Interviewer: The target is a LytTR family transcriptional regulator from Bacillota, possibly one domain of it: MKIKLTQQKEQNEIEVEIKYCEMNNMVNHLVKRLENYCYHICGNDNGRIYKIDVDDIFYIESVDRKTFIYSTKQVFRTEKKLYQILEELKSHDFVQINKSVIVNINVLESMEMLANSRIQVTLQNGEKLNATRTYIPNIKKAFNKEENN

The starting antibody Fv, numbered sequentially along each chain, is: VH: DVQLQESGPSLVKPSQTLSLTCSVTGDLIMMRAWSWIRKFPGNRLEYMGFVLLVGKAFYNPSLKSRISITRDTSKNQYYLDLNSVTTEDTATYYCANRSLQYWGQGTLVTVSA VL: DIVLTQSPATLSVTPGNSVSLSCRASQSVGNFLHWYQQKSHESPRLLIKYVSTRVSGIPSRFSGSGSGTDFTLSINSVETEDFGMYFCQQDGIRHSTFGGGTKLEIK

Modelled complex:
Amino acid sequence: MKIKLTQQKEQNEIEVEIKYCEMNNMVNHLVKRLENYCYHICGNDNGRIYKIDVDDIFYIESVDRKTFIYSTKQVFRTEKKLYQILEELKSHDFVQINKSVIVNINVLESMEMLANSRIQVTLQNGEKLNATRTYIPNIKKAFNKEENN
Amino acid sequence: DVQLQESGPSLVKPSQTLSLTCSVTGDLIMMRAWSWIRKFPGNRLEYMGFVLLVGKAFYNPSLKSRISITRDTSKNQYYLDLNSVTTEDTATYYCANRSLQYWGQGTLVTVSA
Amino acid sequence: DIVLTQSPATLSVTPGNSVSLSCRASQSVGNFLHWYQQKSHESPRLLIKYVSTRVSGIPSRFSGSGSGTDFTLSINSVETEDFGMYFCQQDGIRHSTFGGGTKLEIK
């Protein structure tokens, strides 16, 4: 792999161009790594601002109009609303499962069907979250996307 | 009661593909994440990878170019394919759920000419 | 990769005595640290999850402790059925690793 650096003093943002012969897993992996570099979520804890790696997030929850980010390391707060967080994570494997919760699909351990068309998901950290009927289509869409691949 | 059972060849030649099947009873495989683990001679364990409820798989970076984990929900089975094996791949292979609470009995696979 | 270093590699003990097995992580793993037992010709068995939570059916003589990078599995009053291999595991979202193991054997 050859890397070319071109300085342009009026450049406002880093621009990355990938030249390749045919699309393959190595190109896809490189693109995903670059996307992750660009899409960190900021949060705060006791007045300190943190840059949160998306790969460390278990889920995001809105409680009493406050948005909390639950990670492997700690719980952070953000002033952004759930819909803003969902937009920032649209290129990542996150799905909204109820009015208050966006979950990282990559941390799911298991799921169980409940009454009234609800689903309980169990996360890798042992936590259990409920997906509600209105949001089941989001989960089904995720299943259909991966199954068609 | 969730039960897992590995099946497949006990002997594979170098450069071939090692293919194993895990048969699951007592639960539907689409309702859990499932993994493959191996134990080398000398008692070293290696987490090889897992497949999510939605069919997406994650692999140990050291194996990523050679490994594939897939499933067939209609047969309630999931599979390990390991390409281009060498004698270094001789190990006991286990299937398990992602949290490693339920384990198969393990199957010894020897790679030799 | 997160490297888990278990010590000692082999631990000889007389039944009835208590032992402690060490697991050190190359970086913080929070509470995502689990302990397994493997006896000869058996599959691994989960003993302790999330550092200190004993799995249902595991005898109370097994306990886990530690935080961050330093973790300990303790066996109070070792019994003859306890001899075998013990492994620690860290459980990341995308990748998991095992320690090298400690062999617990009769003295």
């Amino acid at each position: 792999m050859k890397i070319k650096l071109t300085q342009q003093k009026e450049q406002n943002e880093i621009e990355v161009e990938i030249k390749y012969c045919e699309m393959n897993n190595m190109v896809n992996h490189l693109v995903k790594r670059l996307e992750n570099y660009c899409y960190h979520i900021c949060g705060n804890d006791n007045g300190r601002i943190y840059k949160i790696d998306v790969d460390d997030i278990f889920y995001i929850e809105s409680v009493d109009r406050k948005t909390f980010i639950y990670s492997t390391k700690q719980v952070f707060r953000t002033e952004k609303k759930l819909y803003q967080i969902l937009e920032e994570l649209k290129s990542h494997d996150f799905v909204q499962i109820n009015k208050s919760v966006i979950v990282n699909i990559n941390v799911l351990e298991s799921m169980e069907m409940l009454a009234n068309s609800r689903i309980q998901v169990t996360l890798q950290n042992g936590e259990k979250l409920n997906a509600t009927r209105t949001y089941i289509p989001n989960i089904k869409k995720a299943f259909n996307k991966e199954e068609n691949n | 009661d969730v039960q897992l059972q590995e099946s497949g060849p006990s002997l594979v030649k170098p450069s071939q593909t090692l293919s194993l099947t895990c048969s699951v009873t007592g639960d539907l495989i689409m309702m859990r994440a499932w993994s493959w683990i191996r134990k080398f001679p000398g008692n070293r364990l290696e987490y090889m990878g897992f497949v999510l409820l939605v069919g997406k798989a994650f692999y140990n970076p050291s194996l990523k170019s050679r490994i594939s984990i897939t499933r067939d929900t209609s047969k309630n089975q999931y599979y390990l394919d390991l390409n281009s094996v060498t004698t270094e791949d001789t190990a006991t292979y286990y299937c398990a759920n992602r949290s490693l609470q339920y384990w198969g009995q393990g199957t010894l696979v020897t790679v030799s000419a | 990769d997160i490297v888990l270093t278990q010590s000692p590699a082999t631990l000889s003990v007389t039944p009835g005595n208590s032992v402690s097995l060490s697991c050190r992580a190359s970086q913080s793993v929070g509470n995502f640290l689990h302990w397994y037992q493997q006896k000869s010709h058996e599959s691994p068995r989960l003993l302790i999850k999330y550092v200190s939570t004993r799995v249902s059916g595991i005898p109370s003589r097994f306990s886990g402790s530690g935080s961050g990078t330093d973790f300990t599995l303790s066996i109070n009053s070792v019994e003859t059925e306890d001899f075998g291999m013990y492994f620690c595991q860290q459980d990341g979202i995308r990748h998991s690793t095992f320690g090298g193991g400690t062999k617990l054997e009769i003295k």

Where does it sit?

Designer: All structures and binding outcomes here are computed predictions, not measurements. Heavy M31 and A33 pair backbone to backbone with the target's strand at M111 and E109, while heavy L53 lies against target L108, M111 and F143. Heavy CDR3 reaches target E109 and Q124, and the light chain covers target Q124 to G126.

Interviewer: Would heavy V54I + heavy K56W + heavy R98T + light G92Y mature affinity?

Designer: No, predicted affinity erodes sharply, with no reliable pose left. The mutations remove heavy K56's salt bridge to target D93 and heavy R98's side-chain hydrogen bonds, but their effects can't be separated.

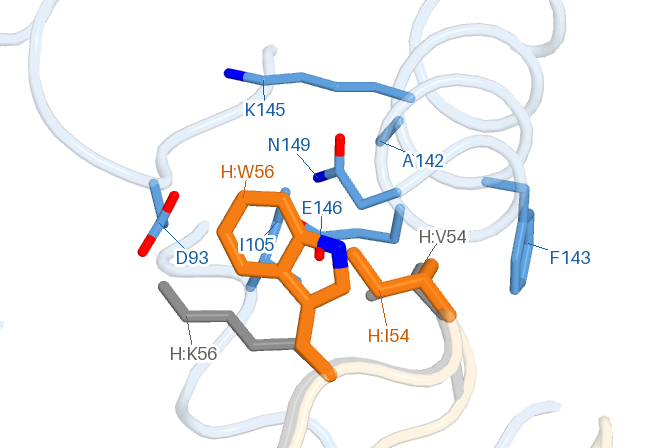
Heavy V54I + K56W on the earlier pose near target D93, I105, F143 and E146, with old side chains gray, new ones orange and the target blue. Throughout, dashed lines are the polar contacts of just the one model drawn; some don't hold up in repeat predictions, and the text doesn't count them.

Interviewer: Does heavy L52K improve or worsen binding?

Designer: It improves predicted binding and becomes the baseline. Leucine only rests against target N106, whereas lysine hydrogen-bonds to it, so a polar group may suit this CDR2 spot. Other contacts rearrange too: heavy R98 gains a salt bridge to target E109, and heavy K56 trades target D93 for E146.

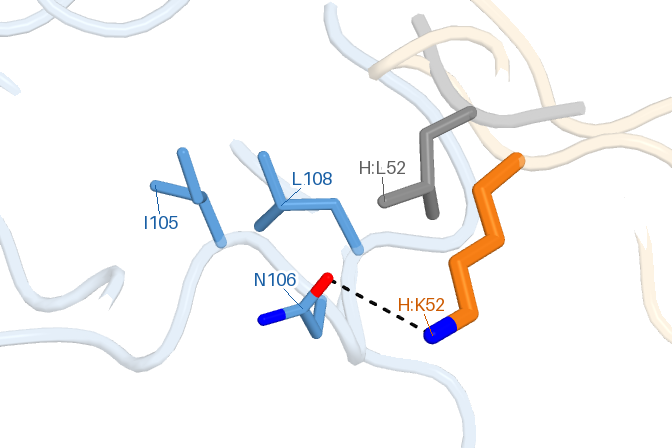
Heavy L52K beside target I105, N106 and L108.

Interviewer: Is binding lower or higher after light Y50D?

Designer: Much lower, the prediction says, with no dependable pose. The CDR2 tyrosine covers target N125 and G126 and hydrogen-bonds to the backbone there. A short, charged aspartate probably can't replace that broad surface.

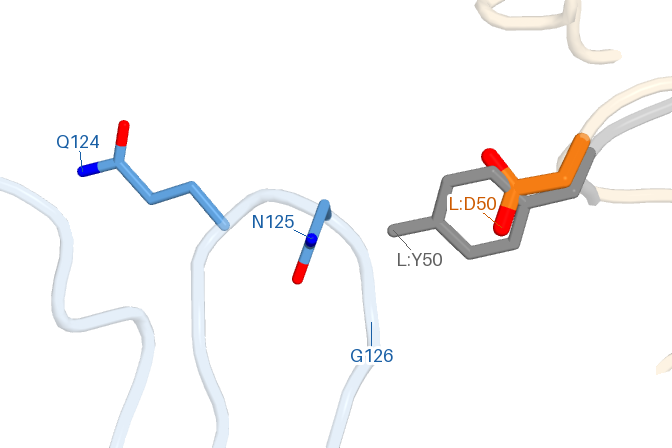
Light Y50D on the earlier pose, by target Q124, N125 and G126.

Interviewer: Should light N31R be avoided?

Designer: No, it boosts predicted binding, so we keep it. The CDR1 asparagine has no lasting contact, but the longer arginine hydrogen-bonds to the backbone of target N125. That apparently outweighs light Y50 losing its bond to target Q124.

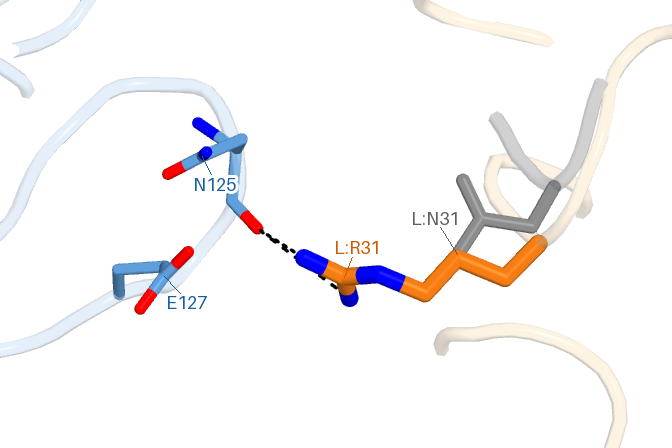
Light N31R near target N125 and E127.

Interviewer: Does heavy R32K + L53F + R98L gain or lose affinity?

Designer: It loses a great deal of predicted affinity, and its placement is uncertain. Leucine can't reproduce heavy R98's salt bridge, phenylalanine may crowd heavy L53's niche, and heavy R32's contact with target S110 could suffer. Any might be responsible.

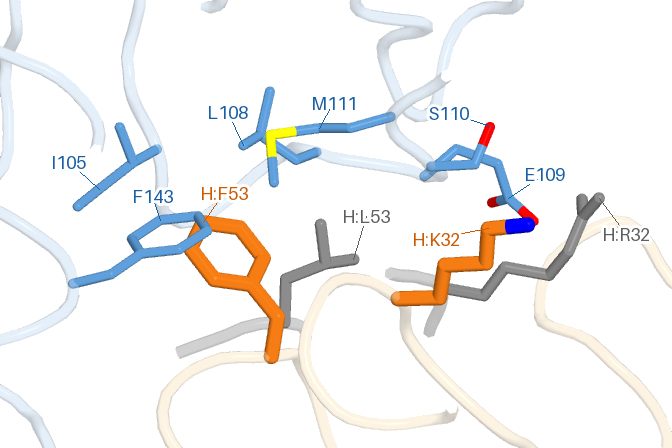
Heavy L53F + R32K on the earlier pose, near target L108, S110, M111 and F143.

Interviewer: Would swapping the baseline for heavy S99A improve our hit?

Designer: No, it's predicted to be a lateral change, so the baseline stays. Alanine gives up serine's side-chain hydrogen bond to target E109, but keeps the backbone bond and nestles against that residue. The hydroxyl seems dispensable.

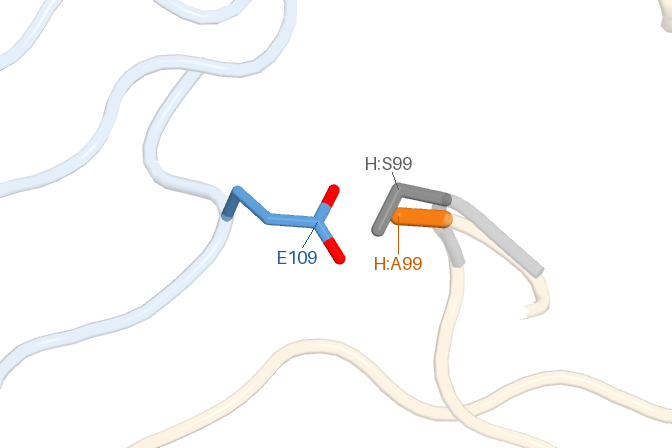
Heavy S99A beside target E109.

Interviewer: Is heavy K52F + heavy S99G + light Y50F affinity-maturing?

Designer: No, computed affinity falls steeply, without a convincing pose. Heavy 52 loses its polar tip beside target N106, glycine may loosen heavy CDR3, and light 50 loses the hydroxyl that bonds to target G126. This round can't apportion blame.

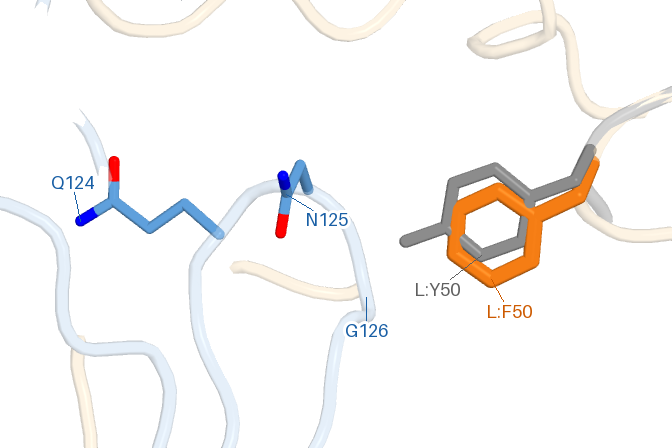
Light Y50F on the earlier pose, facing target Q124, N125 and G126.

Interviewer: Does heavy N97H + heavy R98Y + light I93Y improve or worsen binding?

Designer: It greatly worsens predicted binding, and no clear pose emerges. Heavy N97 and light I93 make little contact by now, so I suspect the loss of heavy R98's grip on target E109 and Q124, though the added rings could also clash.

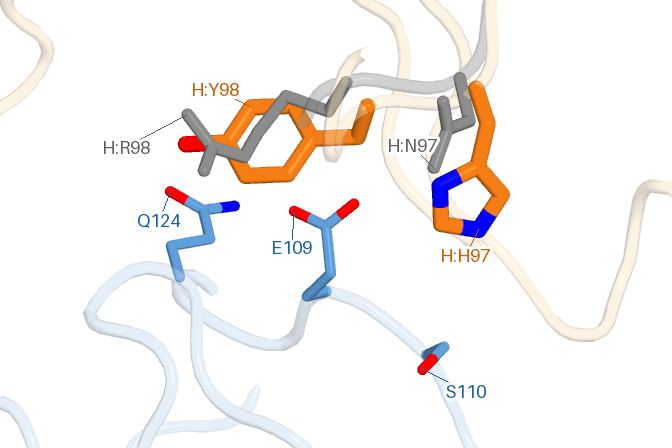
Heavy R98Y + N97H on the earlier pose, near target E109, S110 and Q124.

Interviewer: Is binding lower or higher after heavy V54T + F58A + S99A?

Designer: Higher in the prediction, and all three carry forward. Threonine, shaped like valine, keeps its contacts with target I105, F143 and E146. Heavy 58 has no stable contact either way, and heavy A99 behaves as it does alone. The contacts don't explain the gain.

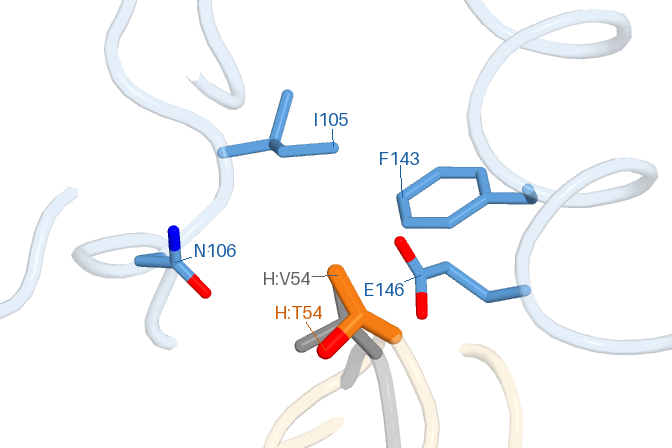
Heavy V54T among target I105, N106, F143 and E146.

Interviewer: Should heavy K52S + T54L + K56N be avoided?

Designer: Yes, predicted binding drops sharply, leaving no trustworthy pose. Serine may fall short of target N106, leucine may be too bulky against target I105, and asparagine can't form heavy K56's salt bridges to target D93 and E146. None is isolated here.

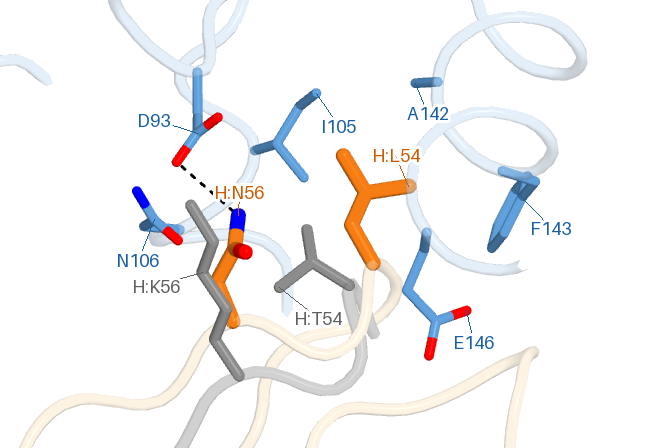
Heavy T54L + K56N near target D93, I105, F143 and E146.

Interviewer: Does light T53E gain or lose affinity?

Designer: Neither; predicted affinity is about unchanged, and the baseline stands. Neither residue at this CDR2 position steadily touches the target, so the new charge probably faces solvent.

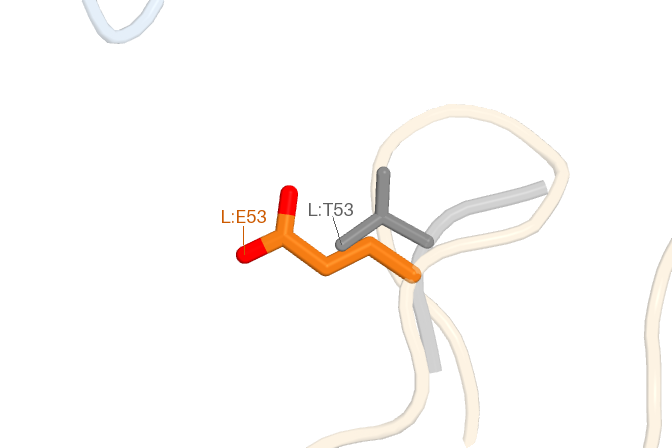
Light T53E, with no target residue close enough to draw.

Interviewer: Would heavy R32N + heavy R98K + light F32V + light Y50R make a better hit?

Designer: No, it's a large predicted setback, and the pose shifts. Heavy N32 only grazes target S110, and heavy K98 lacks arginine's salt bridge to target E109. Light V32 and R50 still touch target N125, but light R31 and heavy A99 lose their hydrogen bonds. Light D91 also comes close to target E109, where like charges may repel.

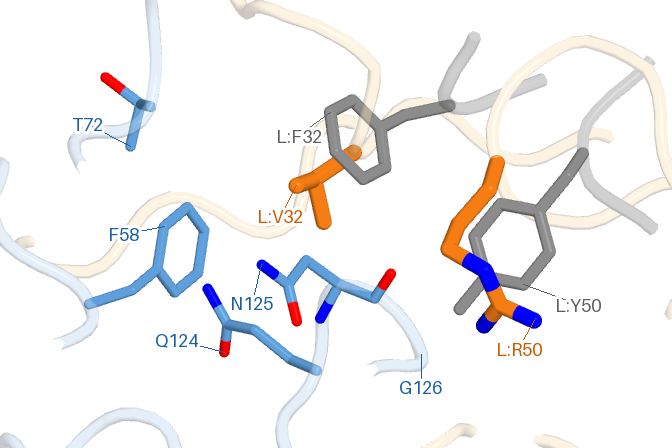
Light Y50R + F32V near target F58, T72, Q124, N125 and G126.

Interviewer: Would heavy L53Q count as affinity-maturing?

Designer: No, this mutation alone severely erodes predicted affinity, and the pose becomes unreliable. Leucine fits against target L108, S110, M111 and F143. That patch is mostly hydrophobic, so burying glutamine's polar amide there is probably costly.

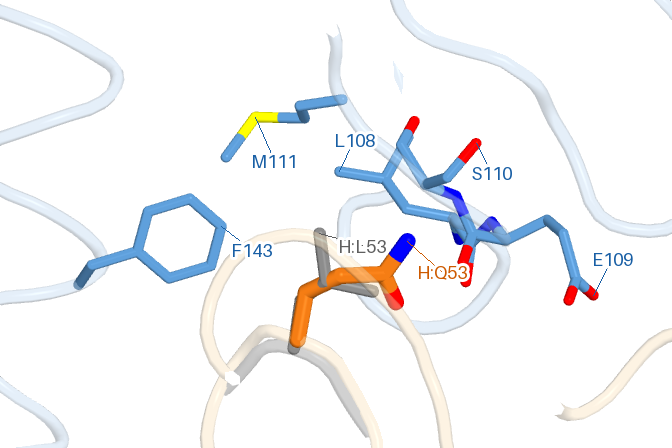
Heavy L53Q on the earlier pose, among target L108, S110, M111 and F143.

Interviewer: Does heavy I29V + light G30V + light Y50F + light T53E improve or worsen binding?

Designer: It improves predicted binding and becomes the baseline. Light F50 still covers target N125 and G126 without tyrosine's hydrogen bond, suggesting the ring matters more than the hydroxyl. Light V30 brushes target T72 and K73, and light F32 picks up target F58. Heavy V29 and light E53 make no steady contact. No single mutation can take the credit.

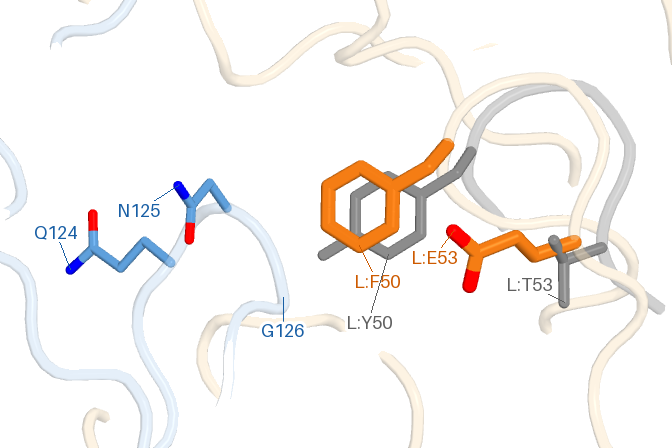
Light Y50F + T53E with target Q124, N125 and G126.

Interviewer: Which design is best overall?

Designer: That last one, with a confidently modelled interface and far better predicted binding than the start. It carries heavy I29V + L52K + V54T + F58A + S99A and light G30V + N31R + Y50F + T53E: VH: DVQLQESGPSLVKPSQTLSLTCSVTGDLVMMRAWSWIRKFPGNRLEYMGFVKLTGKAAYNPSLKSRISITRDTSKNQYYLDLNSVTTEDTATYYCANRALQYWGQGTLVTVSA VL: DIVLTQSPATLSVTPGNSVSLSCRASQSVVRFLHWYQQKSHESPRLLIKFVSERVSGIPSRFSGSGSGTDFTLSINSVETEDFGMYFCQQDGIRHSTFGGGTKLEIK

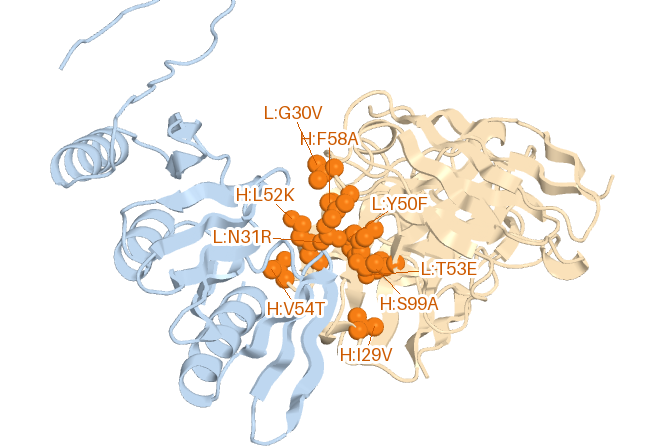
The final complex, with the target pale blue, the binder pale orange and the changed side chains as orange spheres.

Interviewer: What does this target want from a binder?

Designer: The predictions favor backbone pairing from heavy M31 and A33 along the target's strand, with heavy L53 in the hydrophobic patch. They favor lysine at heavy 52 beside target N106, and small residues at heavy 54 and 99. Around target N125, they favor an aromatic ring at light 50 and a long hydrogen-bond donor at light 31.

Heavy R98 looks worth keeping against target E109 and Q124: every variant replacing it fares far worse, though always alongside other mutations. The clearest things to avoid are polar glutamine at heavy 53 and aspartate at light 50, each predicted to be very damaging alone.